# Fitting a nanobody to an AraC/XylS-type helix-turn-helix protein

Target sequence: MDRRIHTAISLIERQLHAELSLEEIARAVNLSPSRFCHLFKAAMGLPPAQYFKALRLSQAKKLLETSMLNIKQIMSRVGIKDKSHFSREFKRAYGLTPKQYRASYPLERAGEQAVSAAVAATANK

Starting nanobody sequence: DVQLQESGGGLVQAGGSLRLSCAASGSILSFFLVGWWRQAPGKEREFVARIESNGRISLADSVKGRFTISIDSAENTLALQMNRLKPEDTAVYYCFALDWKPYWGQGTQVTVSS

Predicted complex (target, then binder):
Amino acid sequence: MDRRIHTAISLIERQLHAELSLEEIARAVNLSPSRFCHLFKAAMGLPPAQYFKALRLSQAKKLLETSMLNIKQIMSRVGIKDKSHFSREFKRAYGLTPKQYRASYPLERAGEQAVSAAVAATANK
Amino acid sequence: DVQLQESGGGLVQAGGSLRLSCAASGSILSFFLVGWWRQAPGKEREFVARIESNGRISLADSVKGRFTISIDSAENTLALQMNRLKPEDTAVYYCFALDWKPYWGQGTQVTVSS
Repeated sequence: MDRRIHTAISLIERQLHAELSLEEIARAVNLSPSRFCHLFKAAMGLPPAQYFKALRLSQAKKLLETSMLNIKQIMSRVGIKDKSHFSREFKRAYGLTPKQYRASYPLERAGEQAVSAAVAATANK
Repeated sequence: DVQLQESGGGLVQAGGSLRLSCAASGSILSFFLVGWWRQAPGKEREFVARIESNGRISLADSVKGRFTISIDSAENTLALQMNRLKPEDTAVYYCFALDWKPYWGQGTQVTVSS
């Protein structure tokens, strides 16, 4: 992976709560916005804007699974300001709103763990 | 920490078919997306196909109608069926998954002879 893209990913992850622009990230790694988008897509498989969105939603999902943070705290941690937008995008990605996801997680995970244990014996070994 | 392992690459004549597979150590269905990228000699890595967690499939224009991407949930594998292969499809093919961070496989070589 290009060292400048690795640096950009680290910056994005550390500053997820911030409103970093594409221009700011590209400048931080000494690239034009156009060259940055091209190199980033080649290295990461996504354009930077789509990567931001995916990372925020994926980290929100992990926080819903592993923490006691409320929805507002999760949004702040991952840099999402609009609750309605968050709910809509999260549901589009995972099939449930964040509230629904947290409410159903212990039951879904318990069933998933039972099936996963059987599958893990055959698929992950 | 997710590990991805590709298989199924090899040498095939133009017009032929290959099926690539990617085994994951974590549940593929839980990822935000999974997909295939490829890198030809002297070229930048390019998008081939992906499946998002909502089931949406996207394919590069250059492979539409020839390639099919799928998930086998029972085997926890991502597959790429490649039909009507062309010399231009020669590349290293990488499995990619995005969860809370990105994960790449090591790649598998596909060589299409004319």

The target is an HTH araC/xylS-type domain-containing protein from an Acidobacteriota bacterium, and the binder is a 114-residue nanobody. Residues are numbered sequentially along each chain, not by an antibody scheme.

The site is mostly helical. At the start, binder Phe32 in the CDR1 loop rests on target Ala54, Leu57 and Ala93, while Ser53 in CDR2 meets target Ala93 and Tyr94. CDR3 reaches target Met44, Tyr51, Ser58, Gln59 and Lys62.

All structures and binding outcomes here are computed predictions, with no measurements behind them. Each mutant is made from, and compared with, the template, meaning the best design so far.

## 1. Ser30→Thr/Leu98→Phe

Q: Binder Ser30 grazes target Lys61 and Tyr94, and binder Leu98 packs against target Tyr51. Is the Ser30→Thr/Leu98→Phe mutant predicted to bind worse than the template?

A: Yes, far worse, so the starting design stays. No reliable pose emerges. A rigid ring may fit poorly beside target Tyr51, but either mutation could be responsible.

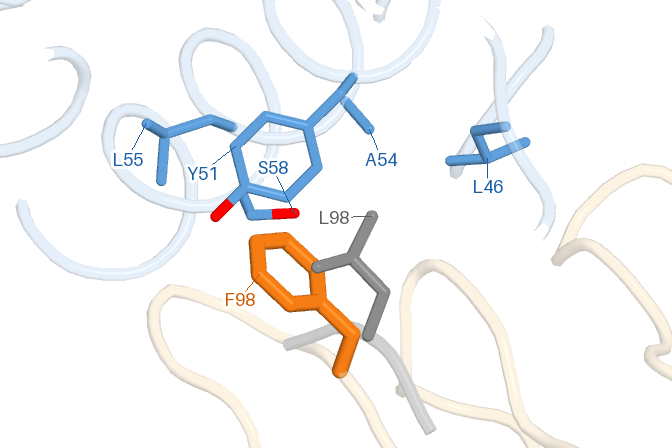
Leu98→Phe, with the old side chain gray, the new one orange, and target residues including Tyr51, Ala54 and Leu55 blue. Dashes in these pictures mark polar contacts in a single prediction; some don't hold up in repeat predictions, and the text doesn't count them.

## 2. Leu33→Phe

Q: Binder Leu33, in CDR1, has no steady contact with the target. Which bin does Leu33→Phe fall into: stronger binder, weaker binder or no change?

A: Stronger binder, by prediction, and this mutant becomes the template. Phe33 now packs against target Leu46. The larger ring probably reaches a hydrophobic surface that leucine leaves uncovered.

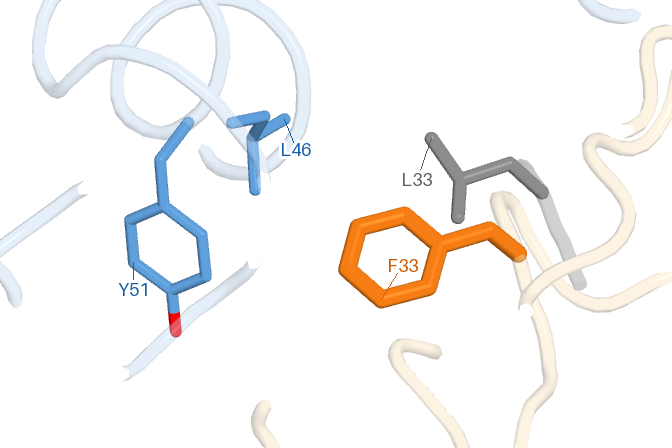
Leu33→Phe beside target Leu46 and Tyr51.

## 3. Phe32→Val

Q: In this template, binder Phe32 lies against target Ala54, Leu57, Ala93 and Tyr94. How does Phe32→Val alter the interaction?

A: The predicted interaction is greatly diminished, and the template stays. Val32 touches target Ala54 and Ser58. Binder Trp100 gains a backbone hydrogen bond to target Ser58, while binder Leu98 loses contact with target Ala54. Valine is hydrophobic, but seems too short to span the patch that the ring covers.

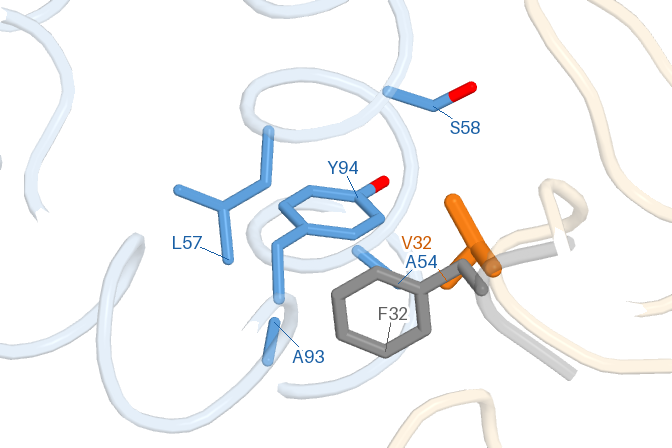
Phe32→Val among target Ala54, Leu57, Ser58, Ala93 and Tyr94.

## 4. Phe32→Arg/Arg50→Glu

Q: Binder Phe32 covers that same patch, and binder Arg50, in CDR2, hydrogen-bonds to the backbone of target Gly45. Would Phe32→Arg/Arg50→Glu be expected to bind less well than the template?

A: Yes, much weaker binding is predicted, and the pair is dropped. The mutant cannot be placed with confidence. Arginine would bring charge to a largely nonpolar patch, and glutamate cannot donate a hydrogen bond as Arg50 can, so both may contribute.

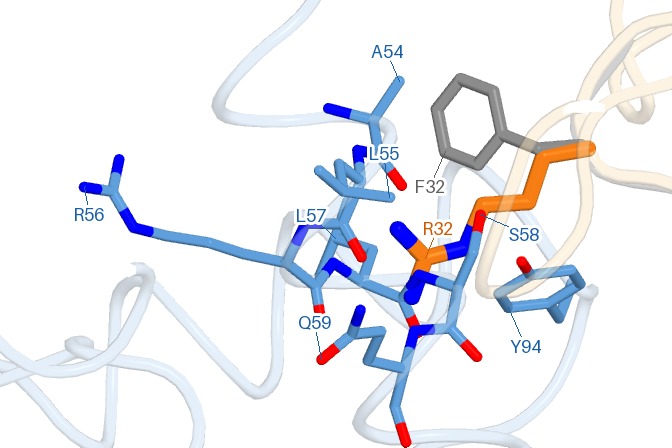
Phe32→Arg laid onto the template's pose, near target Ala54, Leu57, Ser58 and Tyr94.

## 5. Phe32→Lys

Q: Binder Phe32 contacts target Ala54, Leu57, Ala93 and Tyr94. Is the Phe32→Lys mutant modelled as a worse binder than the template?

A: Yes, far worse, and phenylalanine stays. Lys32 still touches target Ala54 and Ala93 but misses Leu57 and Tyr94. A thin, flexible chain with a charged tip is probably a poor substitute for a broad aromatic face.

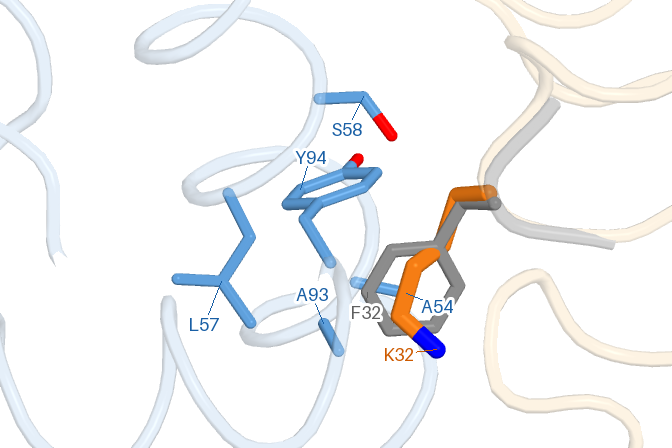
Phe32→Lys with target Ala54, Leu57, Ala93 and Tyr94.

## 6. Phe32→Tyr/Val34→Ile

Q: Binder Phe32 sits on the patch around target Leu57, while Val34, also in CDR1, makes no lasting target contact. Does Phe32→Tyr/Val34→Ile sort as stronger, weaker or unchanged?

A: It is a stronger predicted binder, and both mutations enter the template. Tyr32 keeps target Ala54, Leu57, Ala93 and Tyr94 as partners, and Ile34 stays out of the interface. The contacts do not explain the gain, and neither mutation can be credited alone.

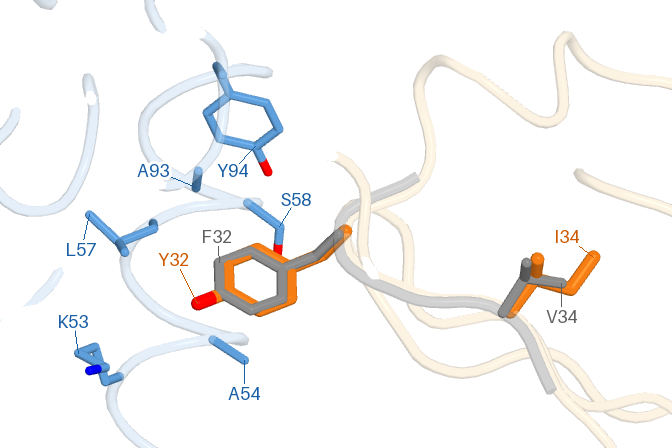
Phe32→Tyr/Val34→Ile with target residues including Ala54, Leu57, Ala93 and Tyr94.

## 7. Phe33→Leu/Leu98→Arg

Q: Binder Phe33 leans on target Leu46, and binder Leu98 on target Tyr51 and Ala54. What does Phe33→Leu/Leu98→Arg do to the interaction?

A: The computed interaction is sharply diminished, so neither mutation is kept. There is no trustworthy pose to inspect. Restoring Leu33 undoes an earlier gain, and Arg98 may force a charge into a hydrophobic contact, though their shares cannot be separated.

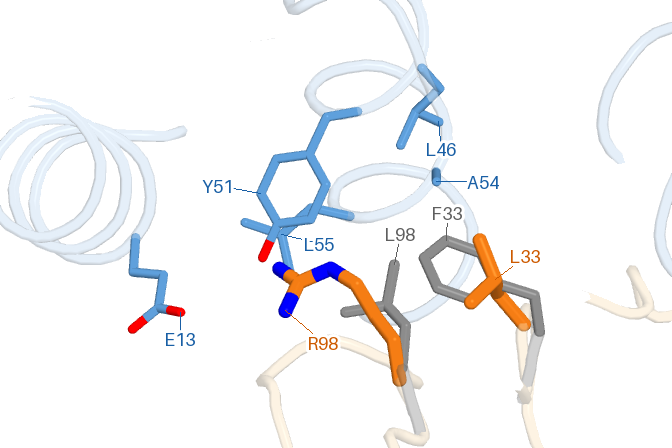
Phe33→Leu/Leu98→Arg laid onto the template's pose, with target Glu13, Leu46, Tyr51, Ala54 and Leu55.

## 8. Asp99→His/Trp100→Leu

Q: In CDR3, binder Asp99 makes a backbone hydrogen bond to target Ser58. Binder Trp100 makes one to target Gln59 and packs against Gln59 and Lys62. Would Asp99→His/Trp100→Leu be expected to bind less well than the template?

A: Yes, far weaker binding is expected, and the template stands. His99 only brushes target Ser58. Leu100 retains tryptophan's contacts and adds a backbone bond to that serine. Removing an acid near target Lys61 and Lys62 may be the cost, but the pair leaves this unproven.

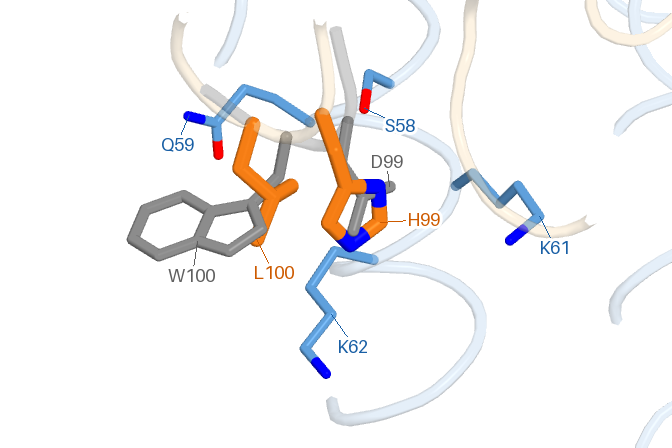
Asp99→His/Trp100→Leu beside target Ser58, Gln59, Lys61 and Lys62.

## 9. Trp100→Lys

Q: Binder Trp100 lies along target Gln59 and Lys62, with a backbone bond to Gln59. Is the Trp100→Lys mutant predicted to bind worse than the template?

A: Yes, much worse, and it is set aside. Lys100 keeps the backbone bond and the contact with target Lys62, but no longer packs against Gln59. Repulsion between the new positive charge and the target's lysine is a plausible cause.

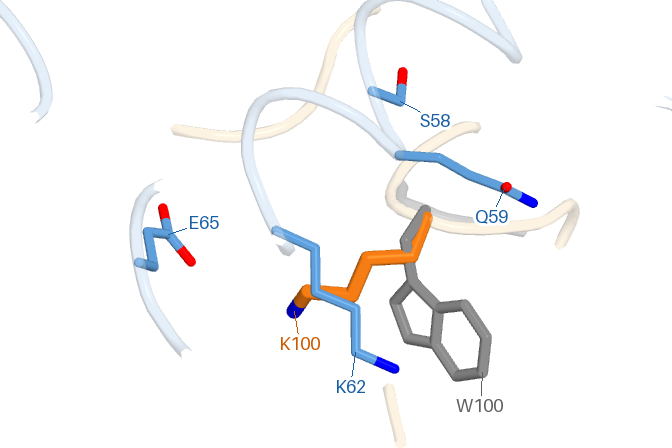
Trp100→Lys near target Ser58, Gln59, Lys62 and Glu65.

## 10. Ser30→Pro/Tyr32→Leu

Q: Binder Ser30 skims target Lys61 and Tyr94, and binder Tyr32 covers target Ala54, Leu57, Ala93 and Tyr94. Where does Ser30→Pro/Tyr32→Leu belong: stronger, weaker or no change?

A: Much weaker in the prediction, so the template is retained. Pro30 touches as lightly as serine, while Leu32 loses target Leu57 and Ala93. This fits a preference for a ring at binder position 32, although proline could also distort CDR1.

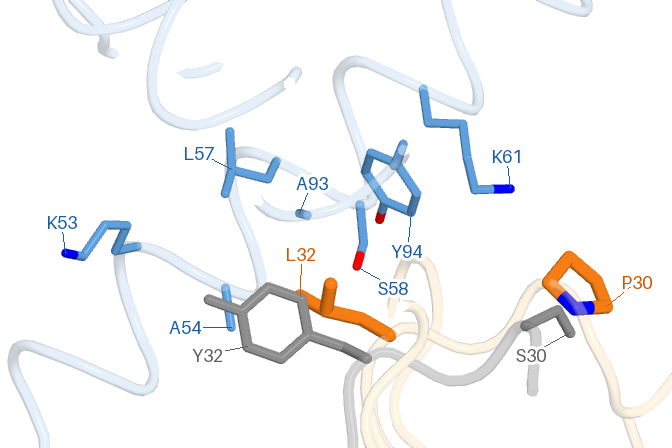
Ser30→Pro/Tyr32→Leu with target Ala54, Leu57, Lys61, Ala93 and Tyr94.

## 11. Trp100→Gly

Q: Binder Trp100 rests against target Gln59 and Lys62 and bonds to Gln59 through its backbone. How does Trp100→Gly alter the interaction?

A: The predicted interaction is enhanced, giving a new template. Gly100 gives up the packing but makes backbone hydrogen bonds to target Ser58 and Gln59. Binder Asp99 trades its backbone bond to target Ser58 for a salt bridge with target Lys62. Binder Ser30 gains a backbone bond to target Lys61, and binder Tyr32 now also touches target Ser58. Less bulk and a more flexible backbone probably let the loops settle against the helix.

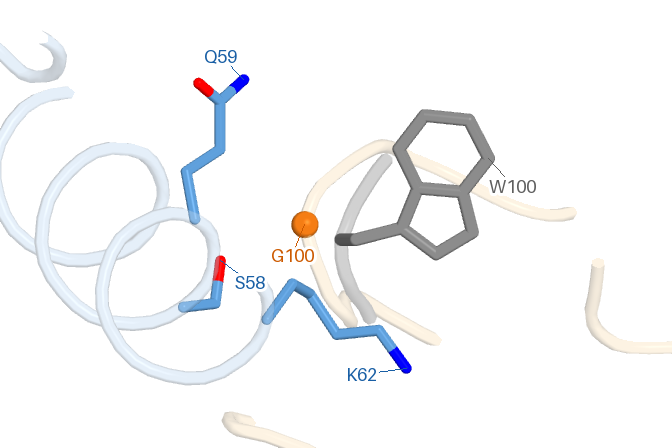
Trp100→Gly beside target Ser58, Gln59 and Lys62.

## 12. Ser58→Thr

Q: The binder's own Ser58, in CDR2, has no steady target partner. Would Ser58→Thr be predicted to bind less well than the template?

A: No, comparable binding is predicted, and serine stays. Thr58 also makes no lasting contact, so its extra methyl group presumably has little to act on.

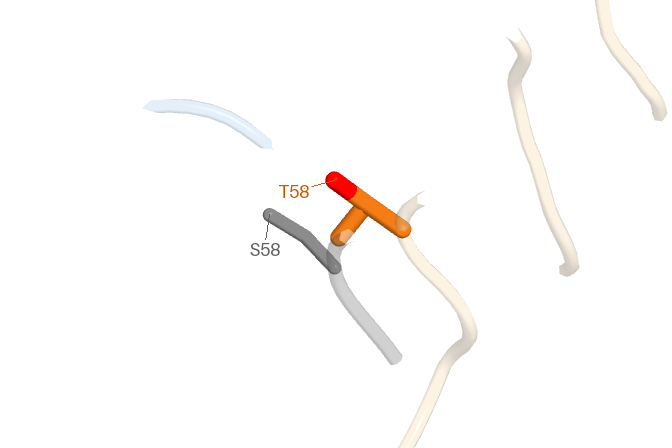
Binder Ser58→Thr, with no target residue near enough to draw.

## 13. Arg56→Ser/Pro102→Ser

Q: Binder Arg56, in CDR2, lies outside the interface, while Pro102, in CDR3, packs against target Glu13. Is Arg56→Ser/Pro102→Ser predicted to bind worse than the template?

A: No, they are comparable, and the template is unchanged. Ser56 has no steady contact, while Ser102 hydrogen-bonds to target Glu13 through both backbone and side chain. Binder Phe33 gains packing with target Tyr51, and binder Arg50 with target Leu46. The new hydrogen bonds may merely replace bonds to water.

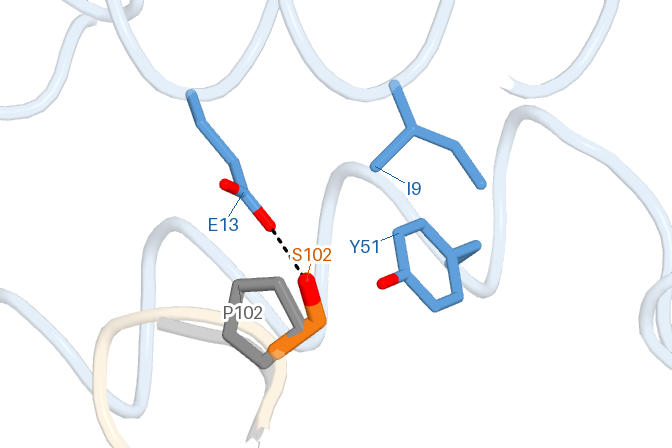
Pro102→Ser with target Ile9, Glu13 and Tyr51.

## 14. Asp99→Gln

Q: Binder Asp99 now forms salt bridges with target Lys61 and Lys62 and packs against the latter. Does Asp99→Gln give a stronger binder, a weaker binder or no change?

A: A weaker binder is predicted, so aspartate remains. Gln99 loses the salt bridges and only grazes target Ser58. Glutamine is polar but neutral, which suggests that negative charge is what suits these lysines.

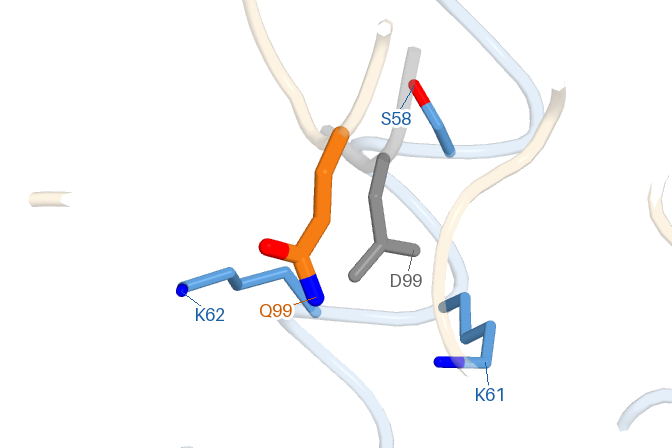
Asp99→Gln near target Ser58, Lys61 and Lys62.

## 15. Arg56→Ser

Q: Binder Arg56 makes no persistent target contact. How does Arg56→Ser alone alter the interaction?

A: It leaves the modelled interaction essentially unaltered and is not adopted. Ser56 finds no partner either. This suggests that both mutations in mutant 13 are roughly neutral, rather than cancelling each other.

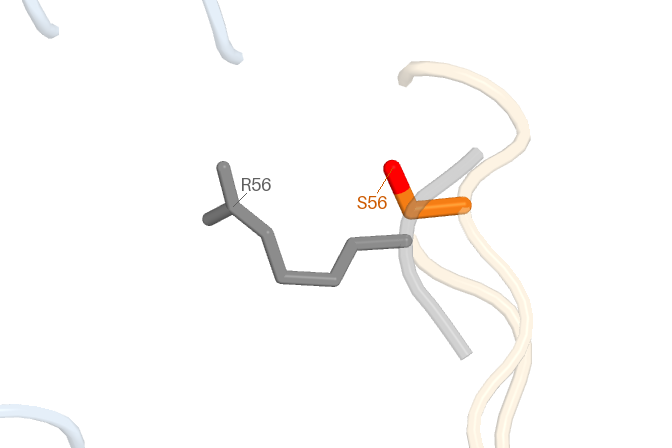
Arg56→Ser, with no target residue close enough to show.

## 16. Asn54→Asp

Q: Binder Asn54, in CDR2, lightly touches target Arg92 and Ala93. Would Asn54→Asp be expected to bind less well than the template?

A: No, similar binding is expected, and asparagine stays. Asp54 forms a salt bridge with target Arg92, to which binder Tyr32 also gains a hydrogen bond. Binder Phe33 picks up target Tyr51, but binder Ser53 loses its packing with target Tyr94. That loss, or the cost of stripping water from the charges, may offset the gains.

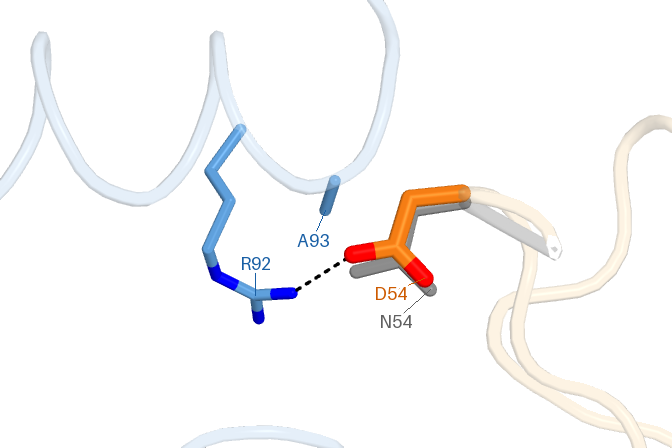
Asn54→Asp beside target Arg92 and Ala93.

## 17. Phe31→Pro

Q: Binder Phe31, in CDR1, makes only glancing contact with target Lys61. Is the Phe31→Pro mutant computed to bind worse than the template?

A: No, they come out about equal, and the template holds. Pro31 has no steady contact, and the pose shifts. Binder Ser27 gains a backbone hydrogen bond to target Lys62, while binder Tyr32 leaves target Ser58. These changes may roughly balance.

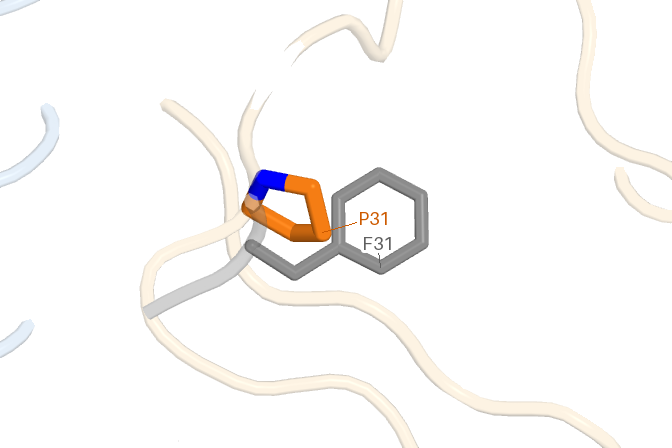
Phe31→Pro, with no target residue within drawing range.

## 18. Tyr32→Asp

Q: Binder Tyr32 spreads over target Ala54, Leu57, Ser58, Ala93 and Tyr94. Which bin fits Tyr32→Asp: stronger, weaker or no change?

A: Far weaker, by prediction, so tyrosine is kept. Asp32 touches and hydrogen-bonds to target Ser58 and Tyr94 and forms a salt bridge with target Lys61, but abandons Ala54, Leu57 and Ala93. Binder Ser53 loses target Ala93 and Tyr94, and binder Leu98 swaps target Tyr51 for Ser58. The new polar bonds apparently cannot repay the lost packing.

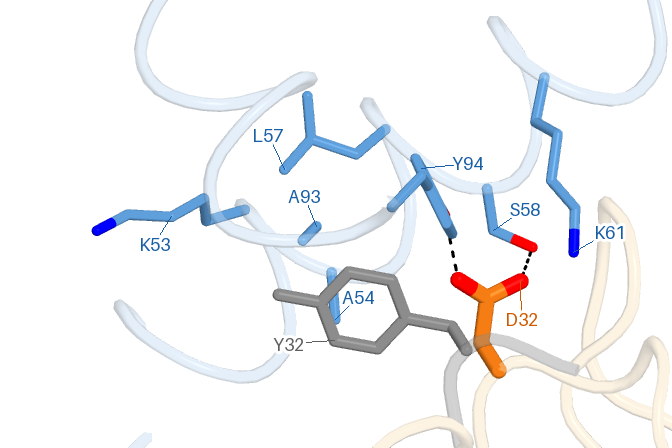
Tyr32→Asp among target Ala54, Leu57, Ser58, Lys61, Ala93 and Tyr94.

## The resulting design

The best design is mutant 11, which carries Phe32→Tyr/Leu33→Phe/Val34→Ile/Trp100→Gly relative to the start. It is predicted to bind far better than the starting nanobody, and its interface is modelled with confidence.

Final sequence: DVQLQESGGGLVQAGGSLRLSCAASGSILSFYFIGWWRQAPGKEREFVARIESNGRISLADSVKGRFTISIDSAENTLALQMNRLKPEDTAVYYCFALDGKPYWGQGTQVTVSS

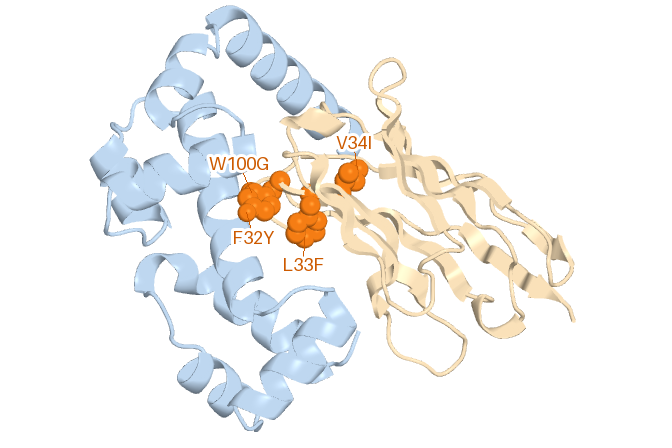
The whole final complex, with the target pale blue, the binder pale orange and the side chains that differ from the start as orange spheres.

## What this target wants from a binder

The predictions favor an aromatic ring at binder position 32, covering target Ala54, Leu57, Ala93 and Tyr94. Phenylalanine serves, and tyrosine together with Ile34 does better. They also favor phenylalanine over leucine at binder position 33, where it reaches target Leu46. Binder Leu98 extends the hydrophobic contact over target Tyr51, Ala54 and Leu55, though the evidence for keeping it comes only from paired mutations.

In CDR3, the predictions favor an acid at position 99, facing target Lys61 and Lys62, and glycine at 100, making backbone bonds to target Ser58 and Gln59.

Around this core, binder Ser30, Arg50 and Ser53 hydrogen-bond to target Lys61, Gly45 and Ala93, respectively. In the binder's framework, Trp37 and Phe47 cover the target stretch from Ala43 to Gly45, while Glu44, Arg45 and Trp104 meet the target's N-terminus. No mutant tests these framework contacts.

The mutations tried at binder positions 31, 54, 56, 58 and 102 change predicted binding little, even when they add a hydrogen bond or salt bridge. What the predictions advise avoiding is a small or charged side chain at 32, loss of the negative charge at 99, and lysine at 100.